# Mutating a minibinder against a Rhodothermales protein

The target was a carboxypeptidase regulatory-like domain-containing protein from Rhodothermales. Its binding site combined hydrophobic and polar strand residues with surrounding loops, some of them acidic.

Target sequence: MLRLFFSLSLLSVLALGTAGCDSEESLLGEFEGRIAVGPEARVVDGEAVYTVVDGPYGPEFVIGLFVGDLYDSDFDEYDYVLFRRPGDRPGVGAYAIDDDPTRAFGATIARVEEADEPLDAVGAILNGVGGTLALTRIDGYGFITGSFQFDARGVMAAPPNRSVDGNARGTFEARYEPPSVFRRLGLDLGI

Starting minibinder, 64 residues: SKDQKVPYDLGVPAFSLVFKLGKKGKMTAQQAIDFLKAFAEVNGTYDEKLMKEAEELVREFFSQ

Folding the sequences together gives this model.
């Protein structure tokens, strides 16, 4: 209730010209943020989900932030952010983001784009190299509220695979989804 | 089933990207391997044994 009221109040200040029926009502299971890959930054929003997958070394907690609609049949071009950590669902707290998954969250910025030219595809995968993931609330309905800010480094998918720096920041209220949702997206290689 | 240790160390998103693009014919197996090597080098996780195992996995997937 408080989060929905706060989100609605913030949005109504920004949408003063909107009719009385406001489609900006806070949607549970969403995120908003800013993702930068190289010099290009995008203000984004989309769906926020979490799960626990069965990994090769035991359970792994995953939060996925997906720009756009998870079930769009044309989901061949999309950006996402993942947070991953060994173990079950963690508690409320501030967690480091770095490249050592034994004590911190691993983070990924992914851009998946197709170009018109063969093998000119524009895409990138970046791993978080420093920052914070804060889990601020886990409510009785299974939503996880949090915020994040991190720097990242990776490569462009197109040859010659040039290195690229990036960053991401934002907030989310993630809903639980079963691991099968992540498998359908190719984000659980479940062998 | 094969042990998935290799994909875990390189990260599931990187493999997901190359498998998706390969399945659509937008990336060759060699391009996928080159991408994964570059990714590992930039992140300081390059290891010859790990990359050999990753190369085998990629070529197996692309041969389907």
């Amino acid at each position: 209730m408080l989060r929905l009221f706060f989100s609605l109040s913030l949005l109504s200040v920004l949408a003063l010209g909107t009719a009385g029926c406001d489609s900006e009502e806070s949607l549970l299971g969403e995120f908003e943020g800013r993702i930068a890959v190289g010099p290009e930054a995008r203000v984004v929003d989309g769906e926020a989900v979490y799960t626990v997958v069965d990994g090769p070394y035991g359970p792994e907690f995953v939060i996925g932030l997906f720009v756009g609609d998870l079930y769009d049949s044309d989901f061949d071009e999309y950006d996402y952010v993942l947070f991953r950590r060994p173990g079950d669902r963690p508690g409320v707290g501030a967690y480091a983001i770095d490249d050592d998954p034994t004590r911190a969250f691993g983070a990924t910025i992914a851009r998946v784009e197709e170009a018109d030219e063969p093998l000119d595809a524009v895409g990138a995968i970046l791993n978080g190299v420093g920052g914070t993931l804060a889990l601020t609330r886990i409510d009785g309905y299974g939503f996880i509220t949090g915020s994040f800010q991190f720097d990242a480094r990776g490569v462009m998918a197109a040859p010659p695979n040039r290195s690229v720096d990036g960053n991401a920041r934002g907030t989310f209220e993630a809903r639980y989804e079963p691991p099968s949702v992540f498998r359908r997206l190719g984000l659980d290689l479940g062998i | 089933s094969k042990d998935q240790k290799v994909p875990y160390d390189l990260g599931v998103p990187a493999f997901s990207l190359v498998f998706k693009l390969g399945k659509k014919g937008k990336m060759t197996a060699q391009q996928a391997i080159d991408f994964l090597k570059a990714f590992a080098e930039v992140n300081g996780t390059y290891d010859e044994k790990l990359m050999k195992e990753a190369e085998e996995l990629v070529r197996e997937f692309f041969s389907q």

The structures and binding changes described here were all predicted, and none was measured.

Initially, binder helix 1 set Tyr8 against target Pro56, Tyr57 and Glu60. Helix 2 ran past target Leu189, Tyr80 and Ile125, while helix 3 laid Phe35, Phe39 and Val42 around target Val155.

## 1. P13D

P13D, in helix 2, left predicted affinity about level and was not kept. Proline had rested on target Tyr80 and Thr108; aspartate met Leu82, hydrogen-bonded to Thr108 and formed a salt bridge with Arg84. Losses elsewhere, including binder Ser16's hydrogen bond, may have offset these gains.

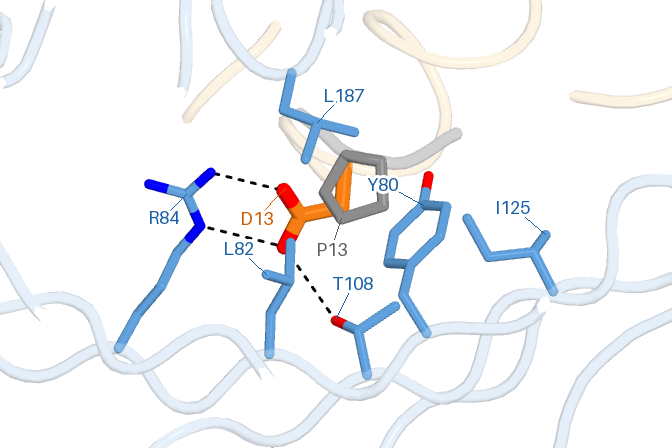
P13D, with the old side chain gray, the new one orange and target residues, including Tyr80, Arg84 and Thr108, blue. Dashes in these pictures mark polar contacts in a single prediction; the text follows the consensus of the predictions, so the two can differ.

## 2. S16Y

S16Y made a far poorer predicted binder. The helix 2 serine had hydrogen-bonded to the backbone of target Gly186, whereas tyrosine lay against Tyr80, Leu185 and Gly186 without that bond. A small hydroxyl side chain apparently suited this spot better.

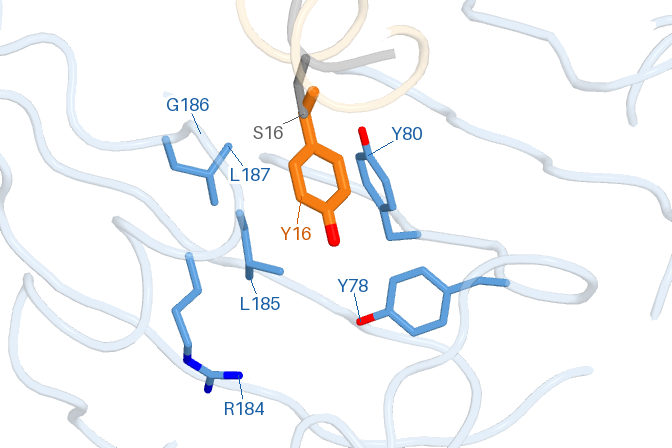
S16Y beside target Tyr80, Leu185 and Gly186.

## 3. K20Y

With K20Y, predicted affinity fell. The helix 2 lysine had only grazed target Phe75, Asp76 and Tyr78. Tyrosine settled against Phe75 and Val112, but the binder shifted, and its Val12 and Phe35 lost target Leu187 and Met156, respectively. Removing a positive charge near Asp76 may also have hurt.

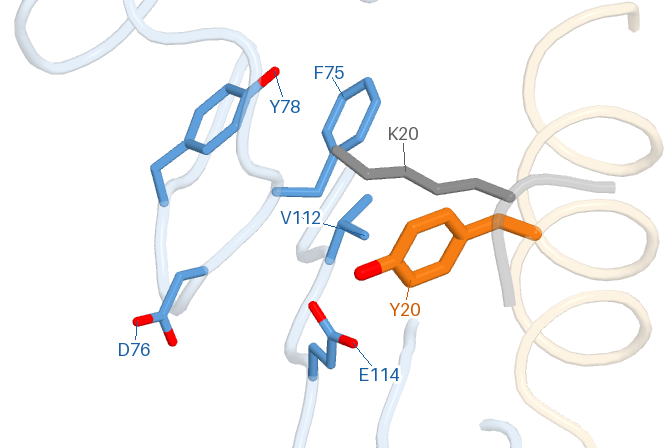
K20Y near target Phe75, Asp76 and Val112.

## 4. F15N

F15N was predicted to diminish binding. Neither side chain made much target contact, yet the binder moved, giving up contacts from its Tyr8, Val12 and Pro13. Perhaps the ring supported helix 2 in a way that asparagine, a poor helix former, could not.

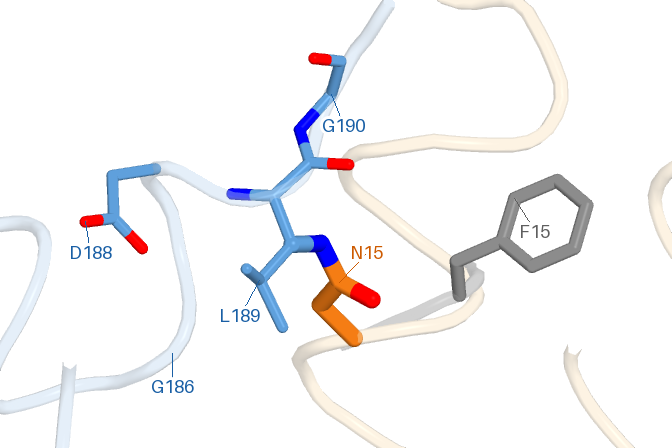
F15N alongside target Gly186, Asp188 and Leu189.

## 5. F35P

F35P was expected to reduce affinity sharply. Phenylalanine had spanned target Ile125, Val155, Met156, Ala157 and Asn161, while proline reached only Ala157 and Asn161. Besides uncovering hydrophobic surface, proline probably strained helix 3, since it lacks a backbone amide hydrogen.

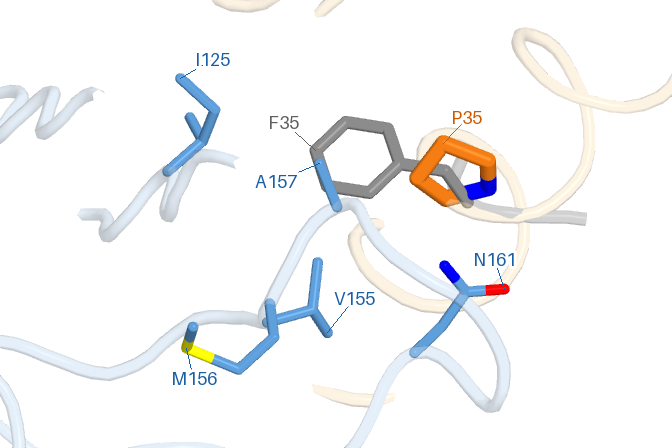
F35P facing target Ile125, Val155 and Ala157.

## 6. F15Y

F15Y made little difference to predicted binding and was set aside. Like phenylalanine, tyrosine merely brushed target Leu189. Taken with the asparagine variant, this suggested that an aromatic ring here served the binder's own structure.

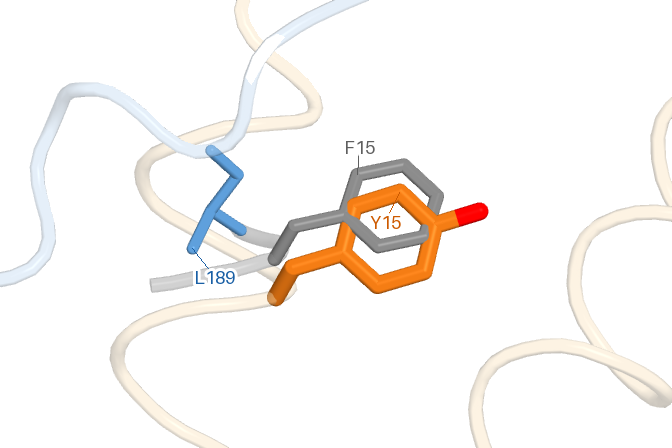
F15Y next to target Leu189.

## 7. M27L

Predicted affinity fell steeply with M27L, in the loop between helices 2 and 3. Methionine had lightly touched target Leu119 and Ala157; leucine held no consistent contact, and binder Tyr8 lost target Pro56. These small changes did not explain so large a drop.

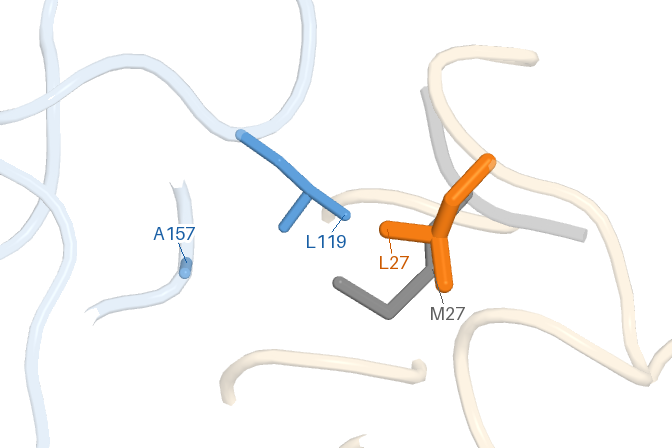
M27L near target Leu119 and Ala157.

## 8. Q4A

Q4A, in helix 1, was predicted to boost binding and became the running best. Glutamine had skimmed target Pro56 and Ile191, and alanine skimmed only Pro56. The benefit was probably indirect: binder Asp9 gained a hydrogen bond to target Tyr57 and binder Pro7 reached target Leu189, although binder Phe39 lost target Gly154. Alanine's preference for helices may have helped.

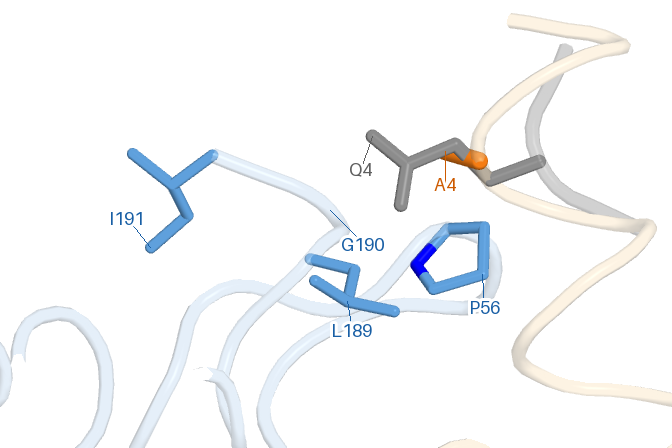
Q4A with target Pro56 and Ile191.

## 9. N43Q

Predicted affinity rose with N43Q, which was carried forward alongside Q4A. Asparagine, in helix 3, had simply leaned on target Asn127. Glutamine kept that contact and hydrogen-bonded to both Asn127 and the backbone of Arg153, plausibly because its extra methylene brought the amide within reach.

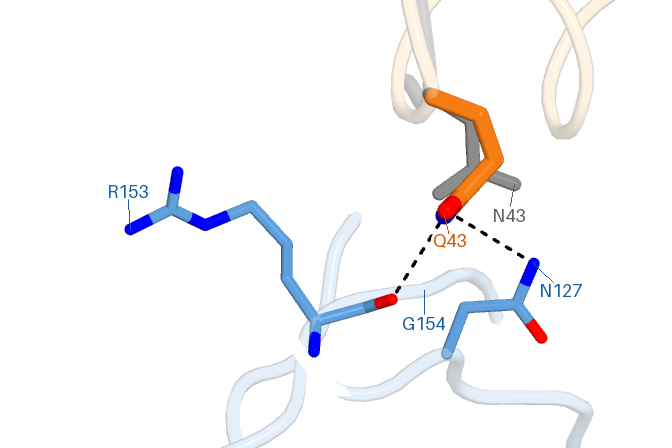
N43Q beside target Asn127 and Arg153.

## 10. P7M + L21Y

P7M + L21Y gave a better predicted binder, and both mutations joined the running best. In helix 2, leucine had contacted target Val122; tyrosine lay against Ala121 and Ala157 and hydrogen-bonded to the Gly123 backbone. In helix 1, proline's marginal contacts with target Leu189 and Ile191 gave way to a methionine with no stable partner. Tyrosine looked the likelier contributor, but neither mutation was tested alone.

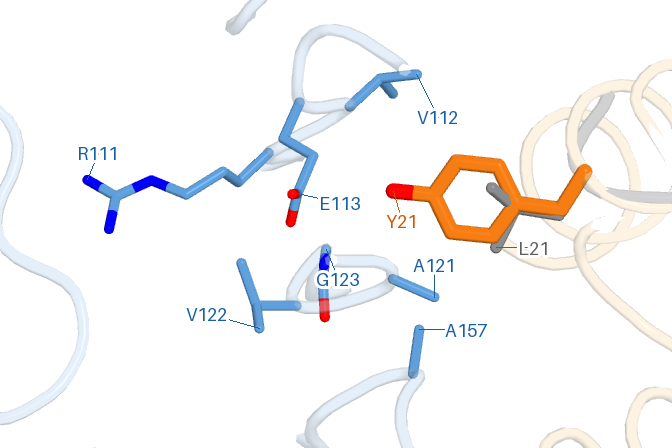
L21Y among target Ala121, Val122, Gly123 and Ala157.

## 11. Q43N

The reversion Q43N left predicted affinity essentially unchanged, so glutamine stayed. Asparagine still touched target Asn127 but lost the hydrogen bonds, while binder Met7 picked up target Leu189. Either that contact compensated, or the bonds mattered less in this background.

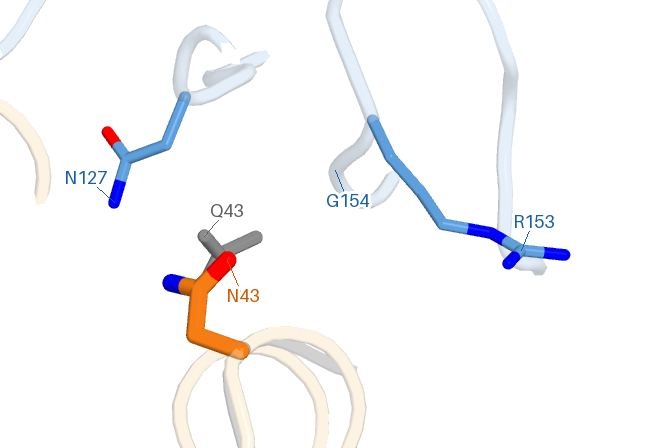
Q43N with target Asn127, Arg153 and Gly154.

## 12. D34W

D34W, in helix 3, was expected to bind about as well as the running best and was not adopted. Aspartate had hardly reached target Asn161, whereas tryptophan rested on Pro159. Aromatic rings often pair well with proline, but this contact may have been too peripheral to matter.

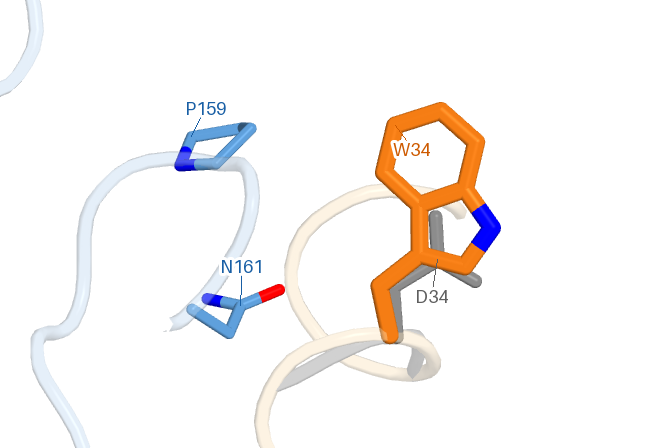
D34W near target Pro159 and Asn161.

## 13. K5Q

Predicted binding held steady with K5Q, in helix 1, and lysine was retained. Both side chains lay against target Pro56 and Tyr57, suggesting that the contact relied on their aliphatic portions more than on charge.

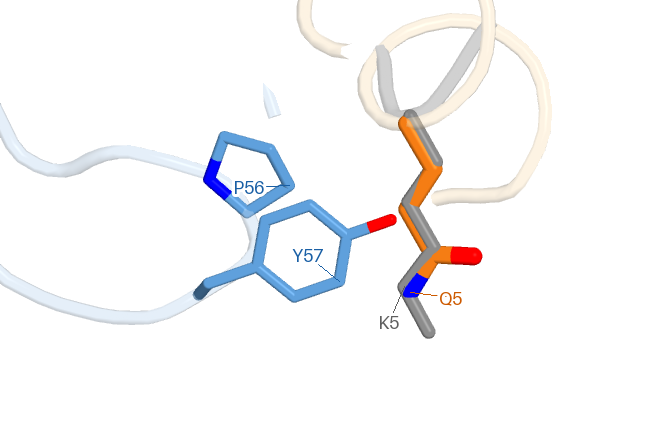
K5Q beside target Pro56 and Tyr57.

## 14. F39L

F39L produced a comparable predicted binder and was not kept. Leucine preserved helix 3's contacts with target Ile125 and Val155 and exchanged Asn127 for Gly154. Binder Pro13 lost target Ile125, and binder Gln43 lost its bond to target Arg153. A smaller hydrophobic residue nevertheless seemed sufficient.

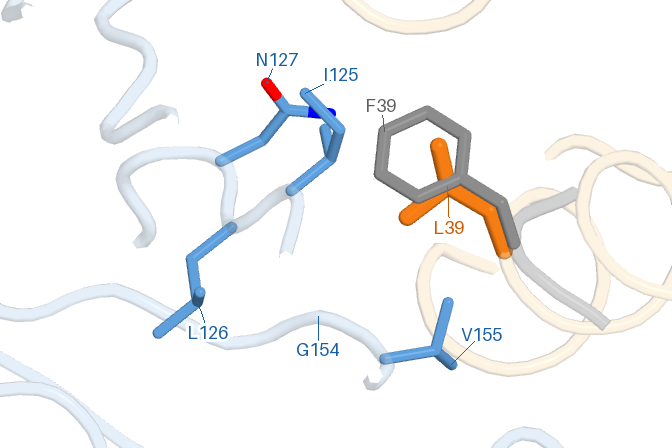
F39L facing target Ile125, Asn127 and Val155.

## 15. M27Q

M27Q had little effect on predicted affinity, so methionine remained. By now it rested on target Ala157; glutamine instead hydrogen-bonded to that residue's backbone, and binder Lys26 met target Glu114. This loop position may prefer long, flexible side chains to branched leucine, though leucine was tested in an earlier background.

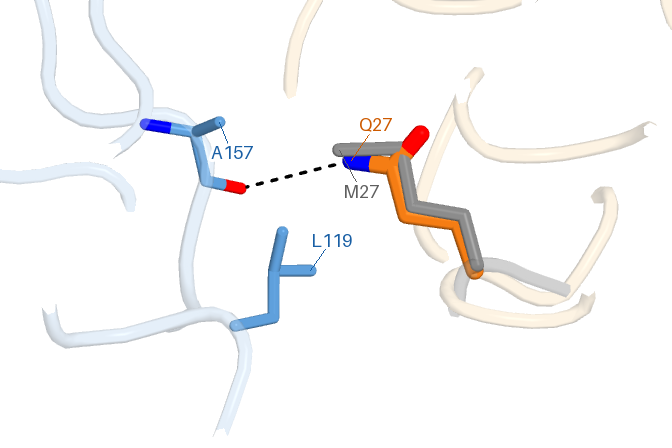
M27Q alongside target Leu119 and Ala157.

## 16. K26E

K26E, in the same loop, was roughly neutral for predicted binding and was not taken up. Lysine had hovered at the edge of the target's acidic loop around Asp116 and Glu117, and glutamate stayed similarly loose near Glu114. Neither charge seemed closely enough engaged to count.

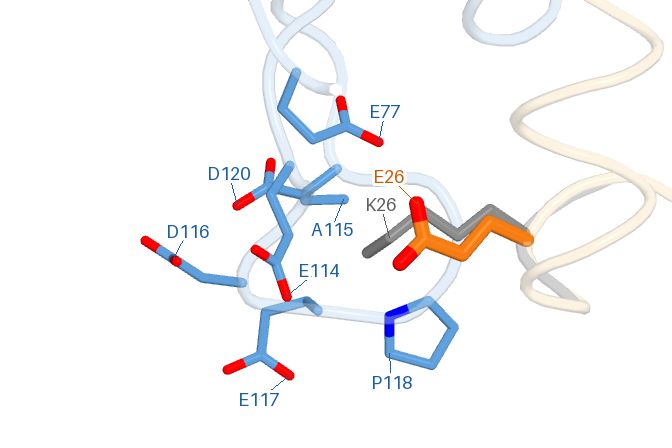
K26E near target Glu114, Asp116 and Glu117.

## The resulting design and the target's preferences

The overall best carried Q4A + P7M + L21Y + N43Q. It was a far better predicted binder than the start, with a confidently modelled interface.

Final sequence: SKDAKVMYDLGVPAFSLVFKYGKKGKMTAQQAIDFLKAFAEVQGTYDEKLMKEAEELVREFFSQ

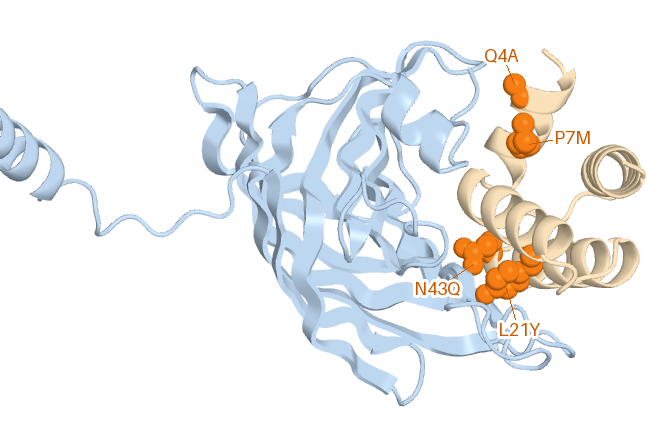
The whole final complex, with the target pale blue, the binder pale orange and side chains that differ from the start as orange spheres.

The predictions favored hydrophobic cover over target Ile125 and Val155, supplied by binder Leu17, Phe35, Val42 and either phenylalanine or leucine at 39. Elsewhere, binder Tyr8 and Asp9 held the target's Tyr57 region, and binder Val12 met target Leu187 and Leu189.

Around that core, they favored alanine at binder position 4, serine at 16 for the target's Gly186 backbone, and lysine at 20, which joined binder Lys24 in pairing with target Asp76. Binder Tyr21 and Gln43 also hydrogen-bonded to the target backbone, although tyrosine was tested only together with Met7, and glutamine's advantage depended on background.

The changes to avoid, by these predictions, were tyrosine at binder position 16 or 20, asparagine in place of the ring at 15, leucine at 27 and proline at 35. A new contact alone, as with binder Asp13 or Trp34, was not enough to raise predicted affinity.